Designing a minibinder against a Streptomyces SUKH-4 family immunity protein

The starting design is a 64-residue, three-helix minibinder that lays its second and third helices against a SUKH-4 family immunity protein from an unclassified Streptomyces. Every structure and binding outcome here comes from a predictive model, not from measurement.

Target: MARTVPGQEVHVRREARQAQGPPEACRSWLRVGYFPTAIAALNPADGRIYEFSHDGDGNPVLIHRNVESLVRSLIVLKKFCEEREENEDLDPQELRRRIEAFDDLPFAVERSEWNRMYEEIVDGIF

Starting design: MSSLEEIIKKAEKFLKKMDKMNKKLKEFLEHQIKVILEALRENPDDPHIKELRKFFVELLEQFR

Predicted starting complex, target first:
């Protein structure tokens, strides 16, 4: 009497979830942001924001001082991109300077998602 | 403080205005807005999320 193999699809989903989850110490952190290859989560103990790369080793990377920095950086990005539509000569480093005026963390780590986005802007992809 | 329903309506208006925006920026901000809305829904009493709510309203008022 052959029955279907009902657990095989579920087994694959469980393995995928375990491979993609944040480390146990960070599971209570609050997801507050999106990046193309990472999530951004707030540690409620310190109010800081860390990214977790999909392809990384699961270690958090400090990327924003607080939620104000995250949101103001999004506002700066929006305004910068709109200004660049009107002025193609606008220096991409102006994006960095405007954000670094209130938070030096987004660009501090070379492989941060903010640095990746900056490089795409320089290359004309963003 | 604006209610979550009011914030959702502002976000929908913002997303509607983004149709004329650069495609890559639009996709990025759409995902950001959705993640922030979920954080507001899931954690309404956390003091950092209350601050997020305050600044998120400022973002949503940057529409054209």
């Amino acid at each position: 009497m052959a029955r279907t193999v009902p657990g095989q699809e579920v087994h694959v989903r469980r393995e995928a979830r375990q491979a993609q989850g944040p480390p146990e110490a960070c599971r209570s952190w609050l997801r507050v942001g999106y990046f193309p290859t990472a999530i951004a989560a707030l540690n409620p103990a310190d109010g800081r924001i860390y990214e977790f790369s999909h392809d990384g080793d699961g270690n958090p990377v400090l990327i924003h001082r607080n939620v104000e920095s995250l949101v103001r950086s999004l506002i700066v990005l929006k305004k910068f991109c709109e200004e660049r539509e009107e002025n193609e000569d606008l220096d991409p480093q102006e994006l960095r300077r405007r954000i670094e005026a209130f938070d030096d963390l987004p660009f501090a780590v070379e492989r941060s998602e903010w640095n990746r986005m900056y490089e795409e802007i320089v290359d004309g992809i963003f | 403080m604006s209610s979550l329903e009011e914030i959702i309506k502002k976000a929908e208006k913002f997303l509607k205005k983004m149709d004329k925006m650069n495609k890559k920026l639009k996709e990025f901000l759409e995902h950001q807005i959705k993640v922030i809305l979920e954080a507001l829904r899931e954690n309404p009493d956390d003091p950092h999320i209350k601050e997020l709510r305050k600044f998120f309203v400022e973002l949503l008022e940057q529409f054209r």

On the binder's second helix, Phe28 sits among target Tyr34, Phe35, Pro36, Leu74, Leu77 and Met117, while Gln32 and Val35 lie along a target strand. On the third, Leu52, Phe55 and Leu59 follow the target helix that carries Val67, Val71 and Ile75. Each trial mutates the binder and is compared with the current lead, initially the starting design.

1. Should valine in place of Phe28, with leucine in place of Gln32, be considered a predicted gain in binding? No, it is predicted to lose a great deal, and is discarded. The variant cannot be placed reliably on the target. Valine probably underfills the hydrophobic pocket around binder Phe28, and leucine cannot make Gln32's side-chain hydrogen bond to the backbone of target Tyr34. Either loss could be responsible.

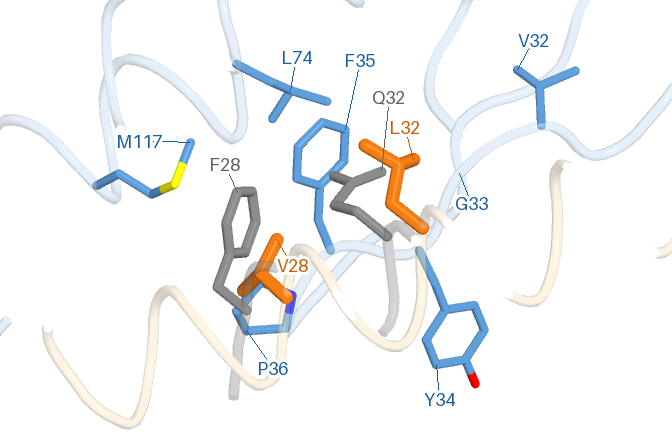
Valine in place of Phe28 and leucine in place of Gln32 near target Tyr34, Phe35 and Leu74, with old side chains gray, new ones orange and target residues blue. In every panel, a dashed line is a polar contact in that particular model; the text follows the consensus of the predictions, so the two can differ.

2. With tyrosine in place of Leu25 and isoleucine in place of Glu51, is the binder expected to attach better? No, less well, so the lead stays. On the second helix, Tyr25 keeps target Cys81 and Phe126 but loses Leu77 and Lys78, suggesting that the ring fits less snugly than leucine. On the third, Ile51 firms up a marginal contact with target Val67, but binder Leu59 slips off target Leu74.

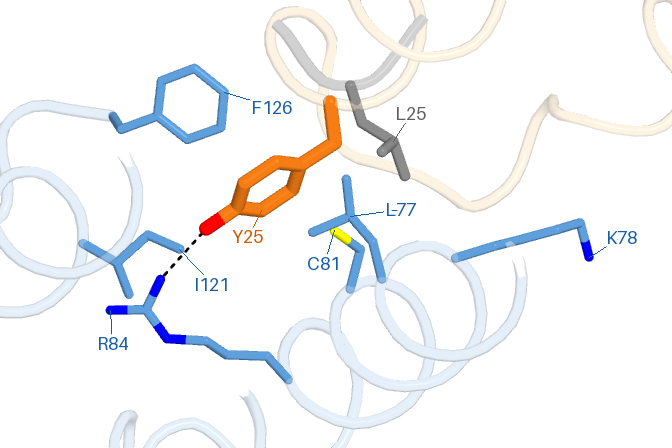
Tyrosine in place of Leu25, beside target Leu77, Lys78, Cys81 and Phe126.

3. Is aspartate in place of His48, with serine in place of Phe55, tolerated without predicted loss of affinity? No, modelled affinity falls, and the pair is dropped. Both sit on the third helix. Asp48 keeps target Leu42 but gives up Gly47 and Pro44, including a hydrogen bond to the latter's backbone. Ser55 reaches only target Val71, where phenylalanine also covered Glu68 and Arg72. The smaller buried surface may explain the decline.

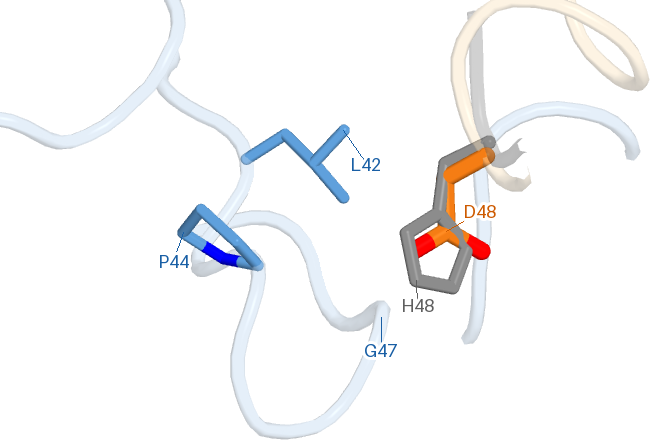
Aspartate in place of His48, near target Leu42, Pro44 and Gly47.

4. Does glycine in place of His31, with leucine in place of Phe55, make a poorer predicted binder? No, an equivalent one, and the lead is unchanged. Gly31, on the second helix, all but loses histidine's contact with target Tyr34. Leu55 rests against target Val67, Glu68 and Val71, so a sizeable hydrophobic side chain seems sufficient here, even without a ring.

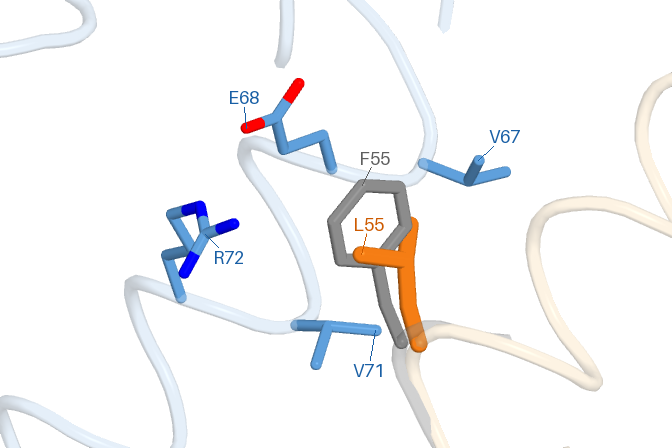
Leucine in place of Phe55, with target Val67, Glu68, Val71 and Arg72.

5. With tryptophan in place of His31 and leucine in place of Val35, would predicted binding suffer? Yes, severely, and neither mutation is kept. Trp31 still meets target Tyr34, and Leu35 shifts along the target strand from Val32 to Tyr34. Meanwhile binder Phe28 and Gln32 both stop resting against that tyrosine, and Phe28 also loses target Pro36. The added bulk may crowd these neighbours out of position.

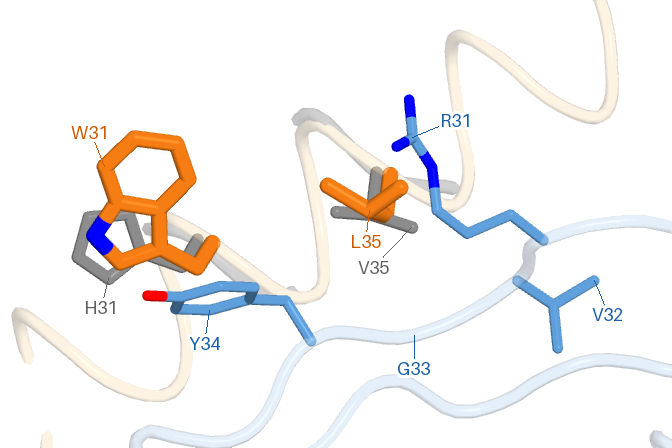
Tryptophan in place of His31 and leucine in place of Val35, along target Arg31, Val32, Gly33 and Tyr34.

6. If serine in place of Phe28 and glutamine in place of Asn43 were the only differences, would predicted binding remain the same? No, it would drop sharply, so the lead stands. No dependable binding arrangement emerges. Small, polar serine would leave the hydrophobic pocket largely empty, echoing trial 1. That seems a likelier cause than lengthening a loop side chain beside target Leu30, though the two are not tested separately.

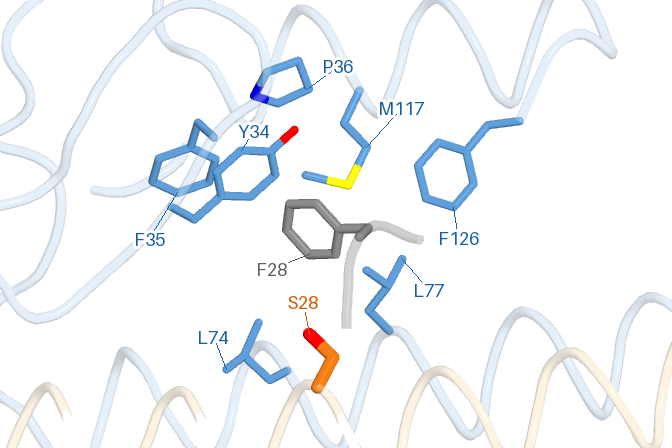
Serine in place of Phe28, overlaid on the earlier design's pose among target Tyr34, Phe35, Pro36, Leu74, Leu77 and Met117.

7. Should phenylalanine in place of Leu29, with isoleucine in place of Gln62, count as a gain-of-binding variant? No, predicted binding is neutral, and it is not adopted. On the second helix, Phe29 reaches target Leu74 and Leu77 as well as the Lys78 that leucine touched. Near the binder's end, Ile62 keeps target Ile75 but loses the hydrogen bonds to Lys78 and Lys79. The gain and loss may cancel.

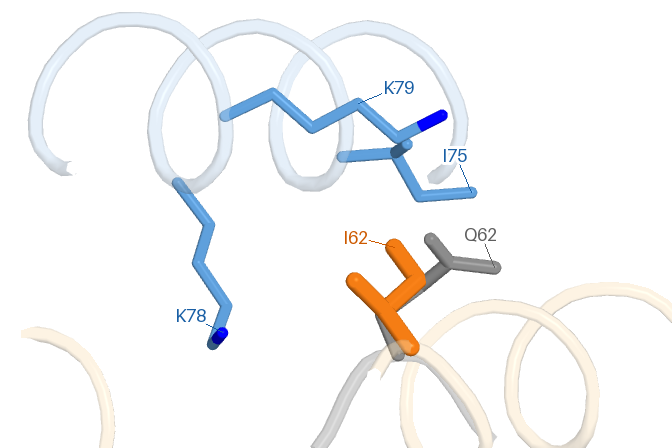
Isoleucine in place of Gln62, near target Ile75, Lys78 and Lys79.

8. With arginine in place of Gln32 and glutamine in place of Leu52, does the modelled binder attach better? No, far less well, and the pair is set aside. Its position on the target becomes uncertain. Long, charged arginine probably fits poorly where Gln32 nestled among target Gly33, Tyr34 and Leu74. Gln52 would also bring a polar group to the hydrophobic patch of target Val32 and Val67.

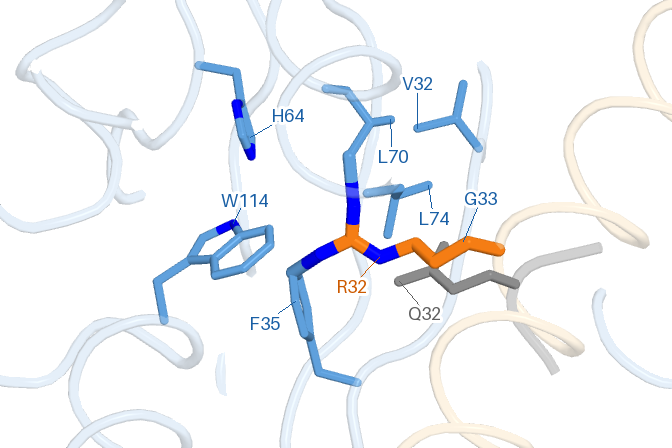
Arginine in place of Gln32, with target Val32, Gly33, Phe35, Leu70 and Leu74.

9. Is glycine in place of Asn22, with lysine in place of His31, tolerated? Yes, with predicted affinity about unchanged, so the lead remains. Position 22, in the binder's first loop, only grazes target Glu85 either way. Lys31 lies against target Tyr34 as histidine did, plausibly using the hydrocarbon stretch of its side chain.

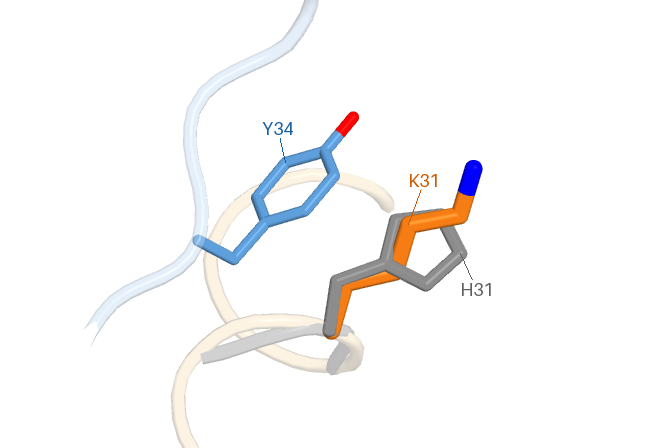
Lysine in place of His31, beside target Tyr34.

10. Does tyrosine in place of Leu29, with aspartate in place of His48, make a poorer predicted binder? No, a better one, which becomes the current lead. Tyr29 covers target Leu74, Leu77 and Lys78, as phenylalanine did, and adds hydrogen bonds to the backbone of Leu74 and Lys78. Binder Leu25 cedes its contacts with target Leu77 and Lys78, and Asp48 again keeps only target Leu42. Tyrosine's combination of ring and hydroxyl is the likelier source of improvement, although no trial isolates it.

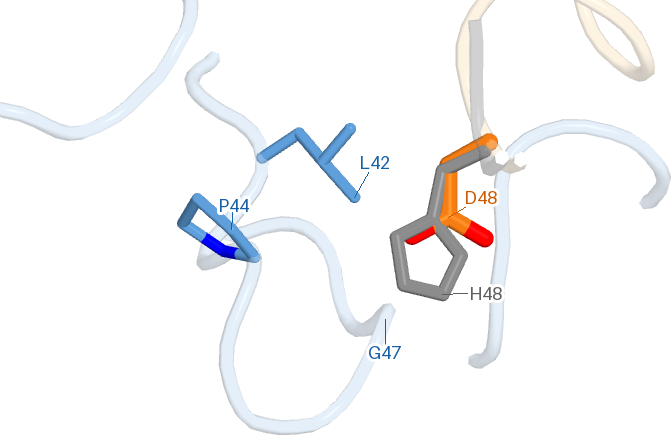
Aspartate in place of His48, shown with target Leu42, Pro44 and Gly47.

11. With asparagine in place of Gln32 and serine in place of Ile36, would predicted binding suffer? Yes, greatly, and both are rejected. The shorter Asn32 still hydrogen-bonds to the backbone of target Tyr34, but no longer fits snugly against Tyr34 or Leu74. One turn along, Ser36 trades isoleucine's light hydrophobic contacts for a hydrogen bond to the backbone of target Val32. Binder Phe28 also loses target Tyr34 and Phe126. Hydrogen bonds apparently cannot replace close packing here.

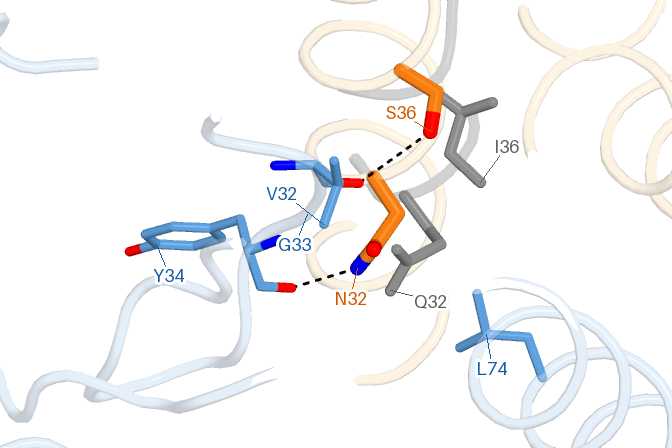
Asparagine in place of Gln32 and serine in place of Ile36, near target Val32, Gly33, Tyr34 and Leu74.

12. With glutamate in place of Gln62 and histidine in place of Phe63, would predicted binding remain the same? Yes, roughly, and the lead is retained. Glu62 loses target Ile75 and the hydrogen bond to Lys79, and only brushes Lys78. His63 gives up phenylalanine's contact with target Lys78 and skims Glu82. These tail contacts seem to contribute little.

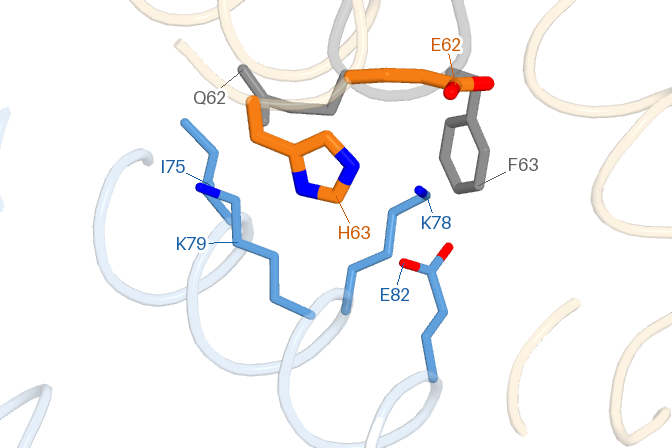
Glutamate in place of Gln62 and histidine in place of Phe63, near target Ile75, Lys78, Lys79 and Glu82.

13. Should leucine in place of Ile49, with glutamate in place of Leu59, be considered a predicted gain? No, it is a large loss and goes no further. The modelled complex has no trustworthy arrangement. Leu49 is a conservative change where the third helix meets target Leu30. Glu59 is the stronger suspect, since it would put a charge against hydrophobic target Leu74 and Ile75.

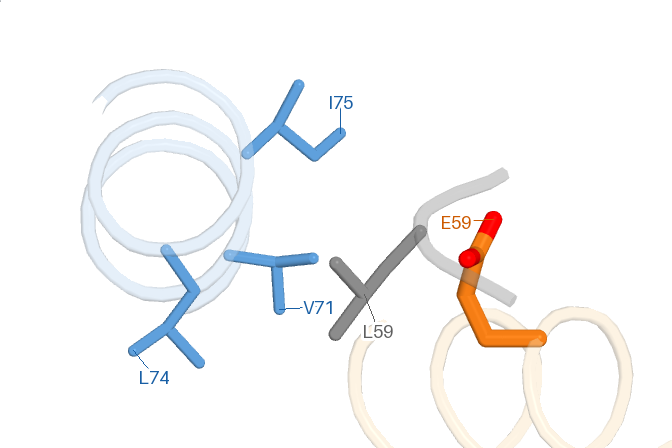
Glutamate in place of Leu59, overlaid on the earlier design's pose beside target Val71, Leu74 and Ile75.

14. With histidine in place of Tyr29 and asparagine in place of Ala39, is the binder predicted to attach better? No, much less well, so the lead holds. His29 still hydrogen-bonds to the backbone of target Leu74, but loses the packing against it and the bond to Lys78. Asn39, where alanine scarcely met the target strand, bonds to the backbone of target Arg31. Binder Phe28 again loses target Tyr34 and Phe126, suggesting that the second helix is less well seated.

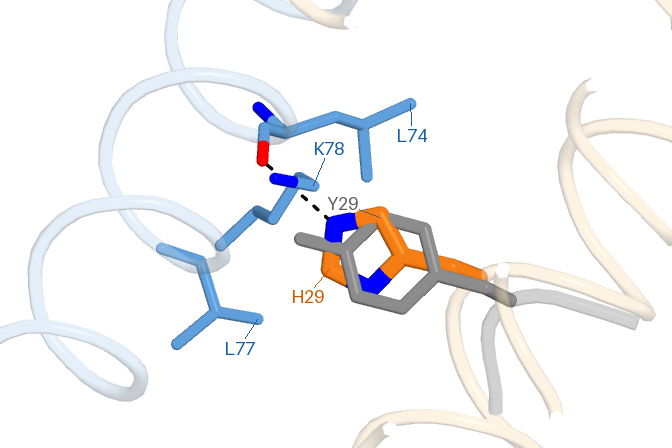
Histidine in place of Tyr29, with target Leu74, Leu77 and Lys78.

15. Is methionine in place of Lys24, with leucine in place of Phe63, tolerated without predicted loss of affinity? No, modelled affinity is lost, and neither is carried forward. Early in the second helix, Met24 keeps target Phe126 and adds Ile125, but forfeits lysine's salt bridge to Glu120. Leu63 retains only a faint contact with target Lys78. These contacts do not settle which mutation is responsible.

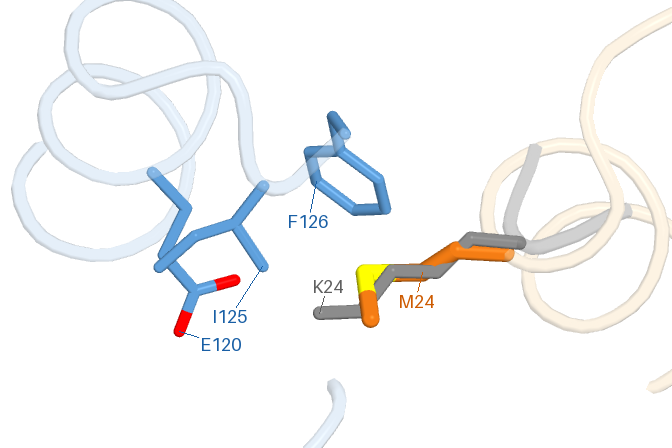
Methionine in place of Lys24, near target Glu120, Ile125 and Phe126.

16. Does phenylalanine in place of Met21, with tyrosine in place of Phe55, make a poorer predicted binder? Yes, a far poorer one, which is discarded. It has no clear placement on the target. A rigid ring may not fit where the loop's flexible Met21 lay against target Cys81, Glu82 and Glu85. Alternatively, Tyr55's added hydroxyl may be unwelcome beside target Glu68 and Val71.

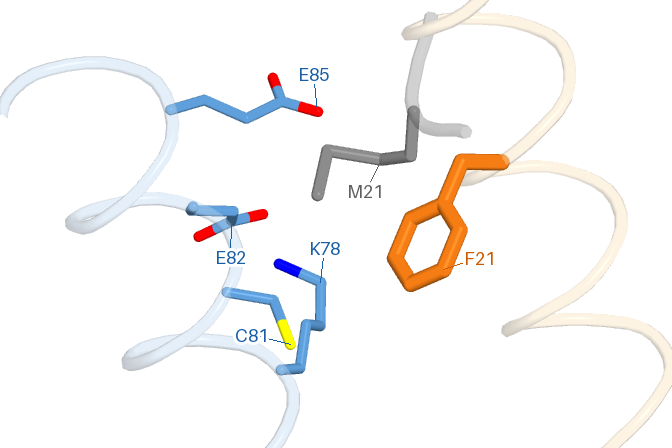
Phenylalanine in place of Met21, overlaid on the earlier design's pose near target Lys78, Cys81, Glu82 and Glu85.

17. With proline in place of Lys24 and lysine in place of His31, would predicted binding suffer? No, it would actually improve, and this variant becomes the current lead. Pro24 keeps target Phe126 without the salt bridge to Glu120, so losing that bridge alone is an unlikely explanation for trial 15. Lys31 keeps target Tyr34, as in the neutral trial 9. No new contact explains the gain. Proline may steady the start of the helix, but its effect is not isolated.

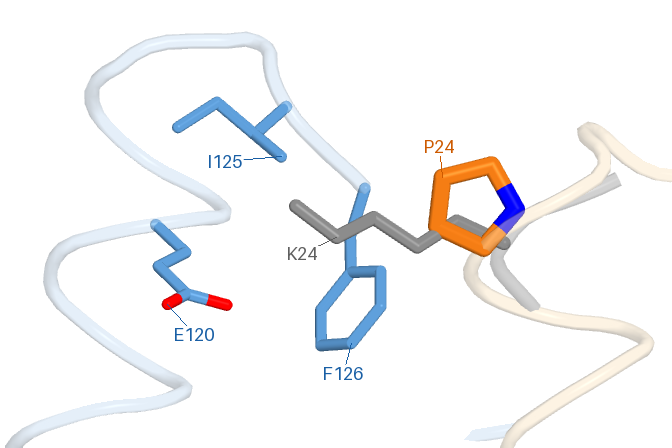
Proline in place of Lys24, near target Glu120, Ile125 and Phe126.

18. With glycine in place of Asn22 and lysine in place of Glu51, would predicted binding remain the same? Yes, about the same, and neither is adopted. Gly22 loses asparagine's glancing contacts with target Ile125 and Phe126, while Lys51 only brushes target Val67, as glutamate did. Both positions lie at the fringe of the interface, which may be why even a charge reversal matters little.

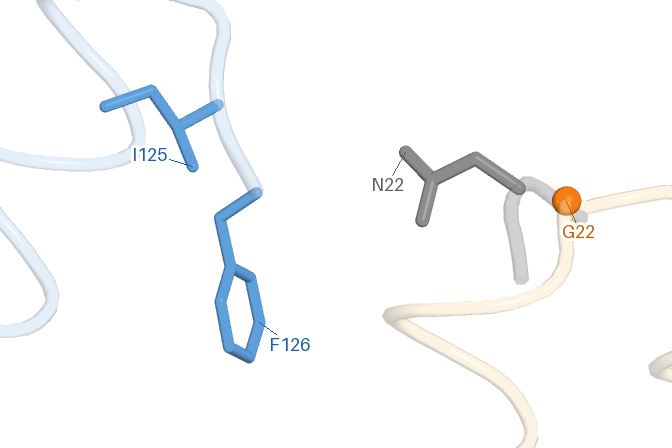
Glycine in place of Asn22, near target Ile125 and Phe126.

The best design overall comes from trial 17 and is predicted to bind better than the start, with a confidently modelled interface. It carries Pro24, Tyr29, Lys31 and Asp48.

Final design: MSSLEEIIKKAEKFLKKMDKMNKPLKEFYEKQIKVILEALRENPDDPDIKELRKFFVELLEQFR

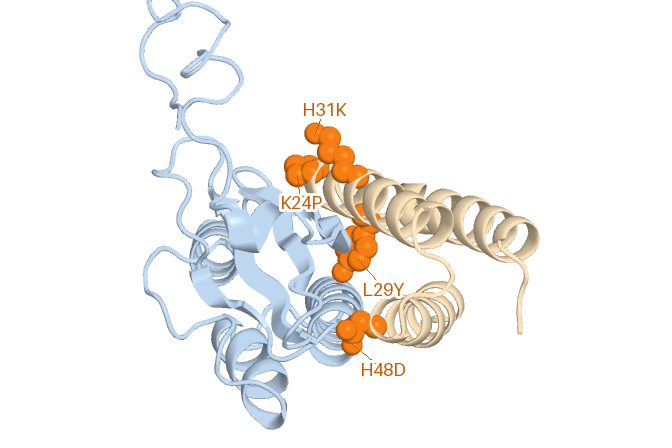
The whole final complex, with the target pale blue, the binder pale orange and the side chains that differ from the start as orange spheres.

Because mutations came in pairs, the lessons for single positions are inferences. The predictions favor a second helix anchored by three binder residues: Phe28 filling the hydrophobic pocket, Gln32 fitting against the target strand and bonding to its backbone, and Tyr29 both covering and hydrogen-bonding to the target helix at Leu74 and Lys78. Around them, they favor keeping the binder's flexible Met21, Leu25, compact Val35 and hydrophobic Ile36, with Pro24 and Lys31 as a pair. The third helix appears to need hydrophobic side chains: leucine at 52 and 59, and phenylalanine or leucine at 55. Binder positions 22, 48, 51 and 62 look more forgiving.

The predictions argue against shrinking binder Phe28, replacing Gln32, adding bulk at 31 and 35 together, or putting polar groups on the third helix's hydrophobic face. They also disfavor buying a new hydrogen bond at the cost of close packing around target Tyr34 and Leu74.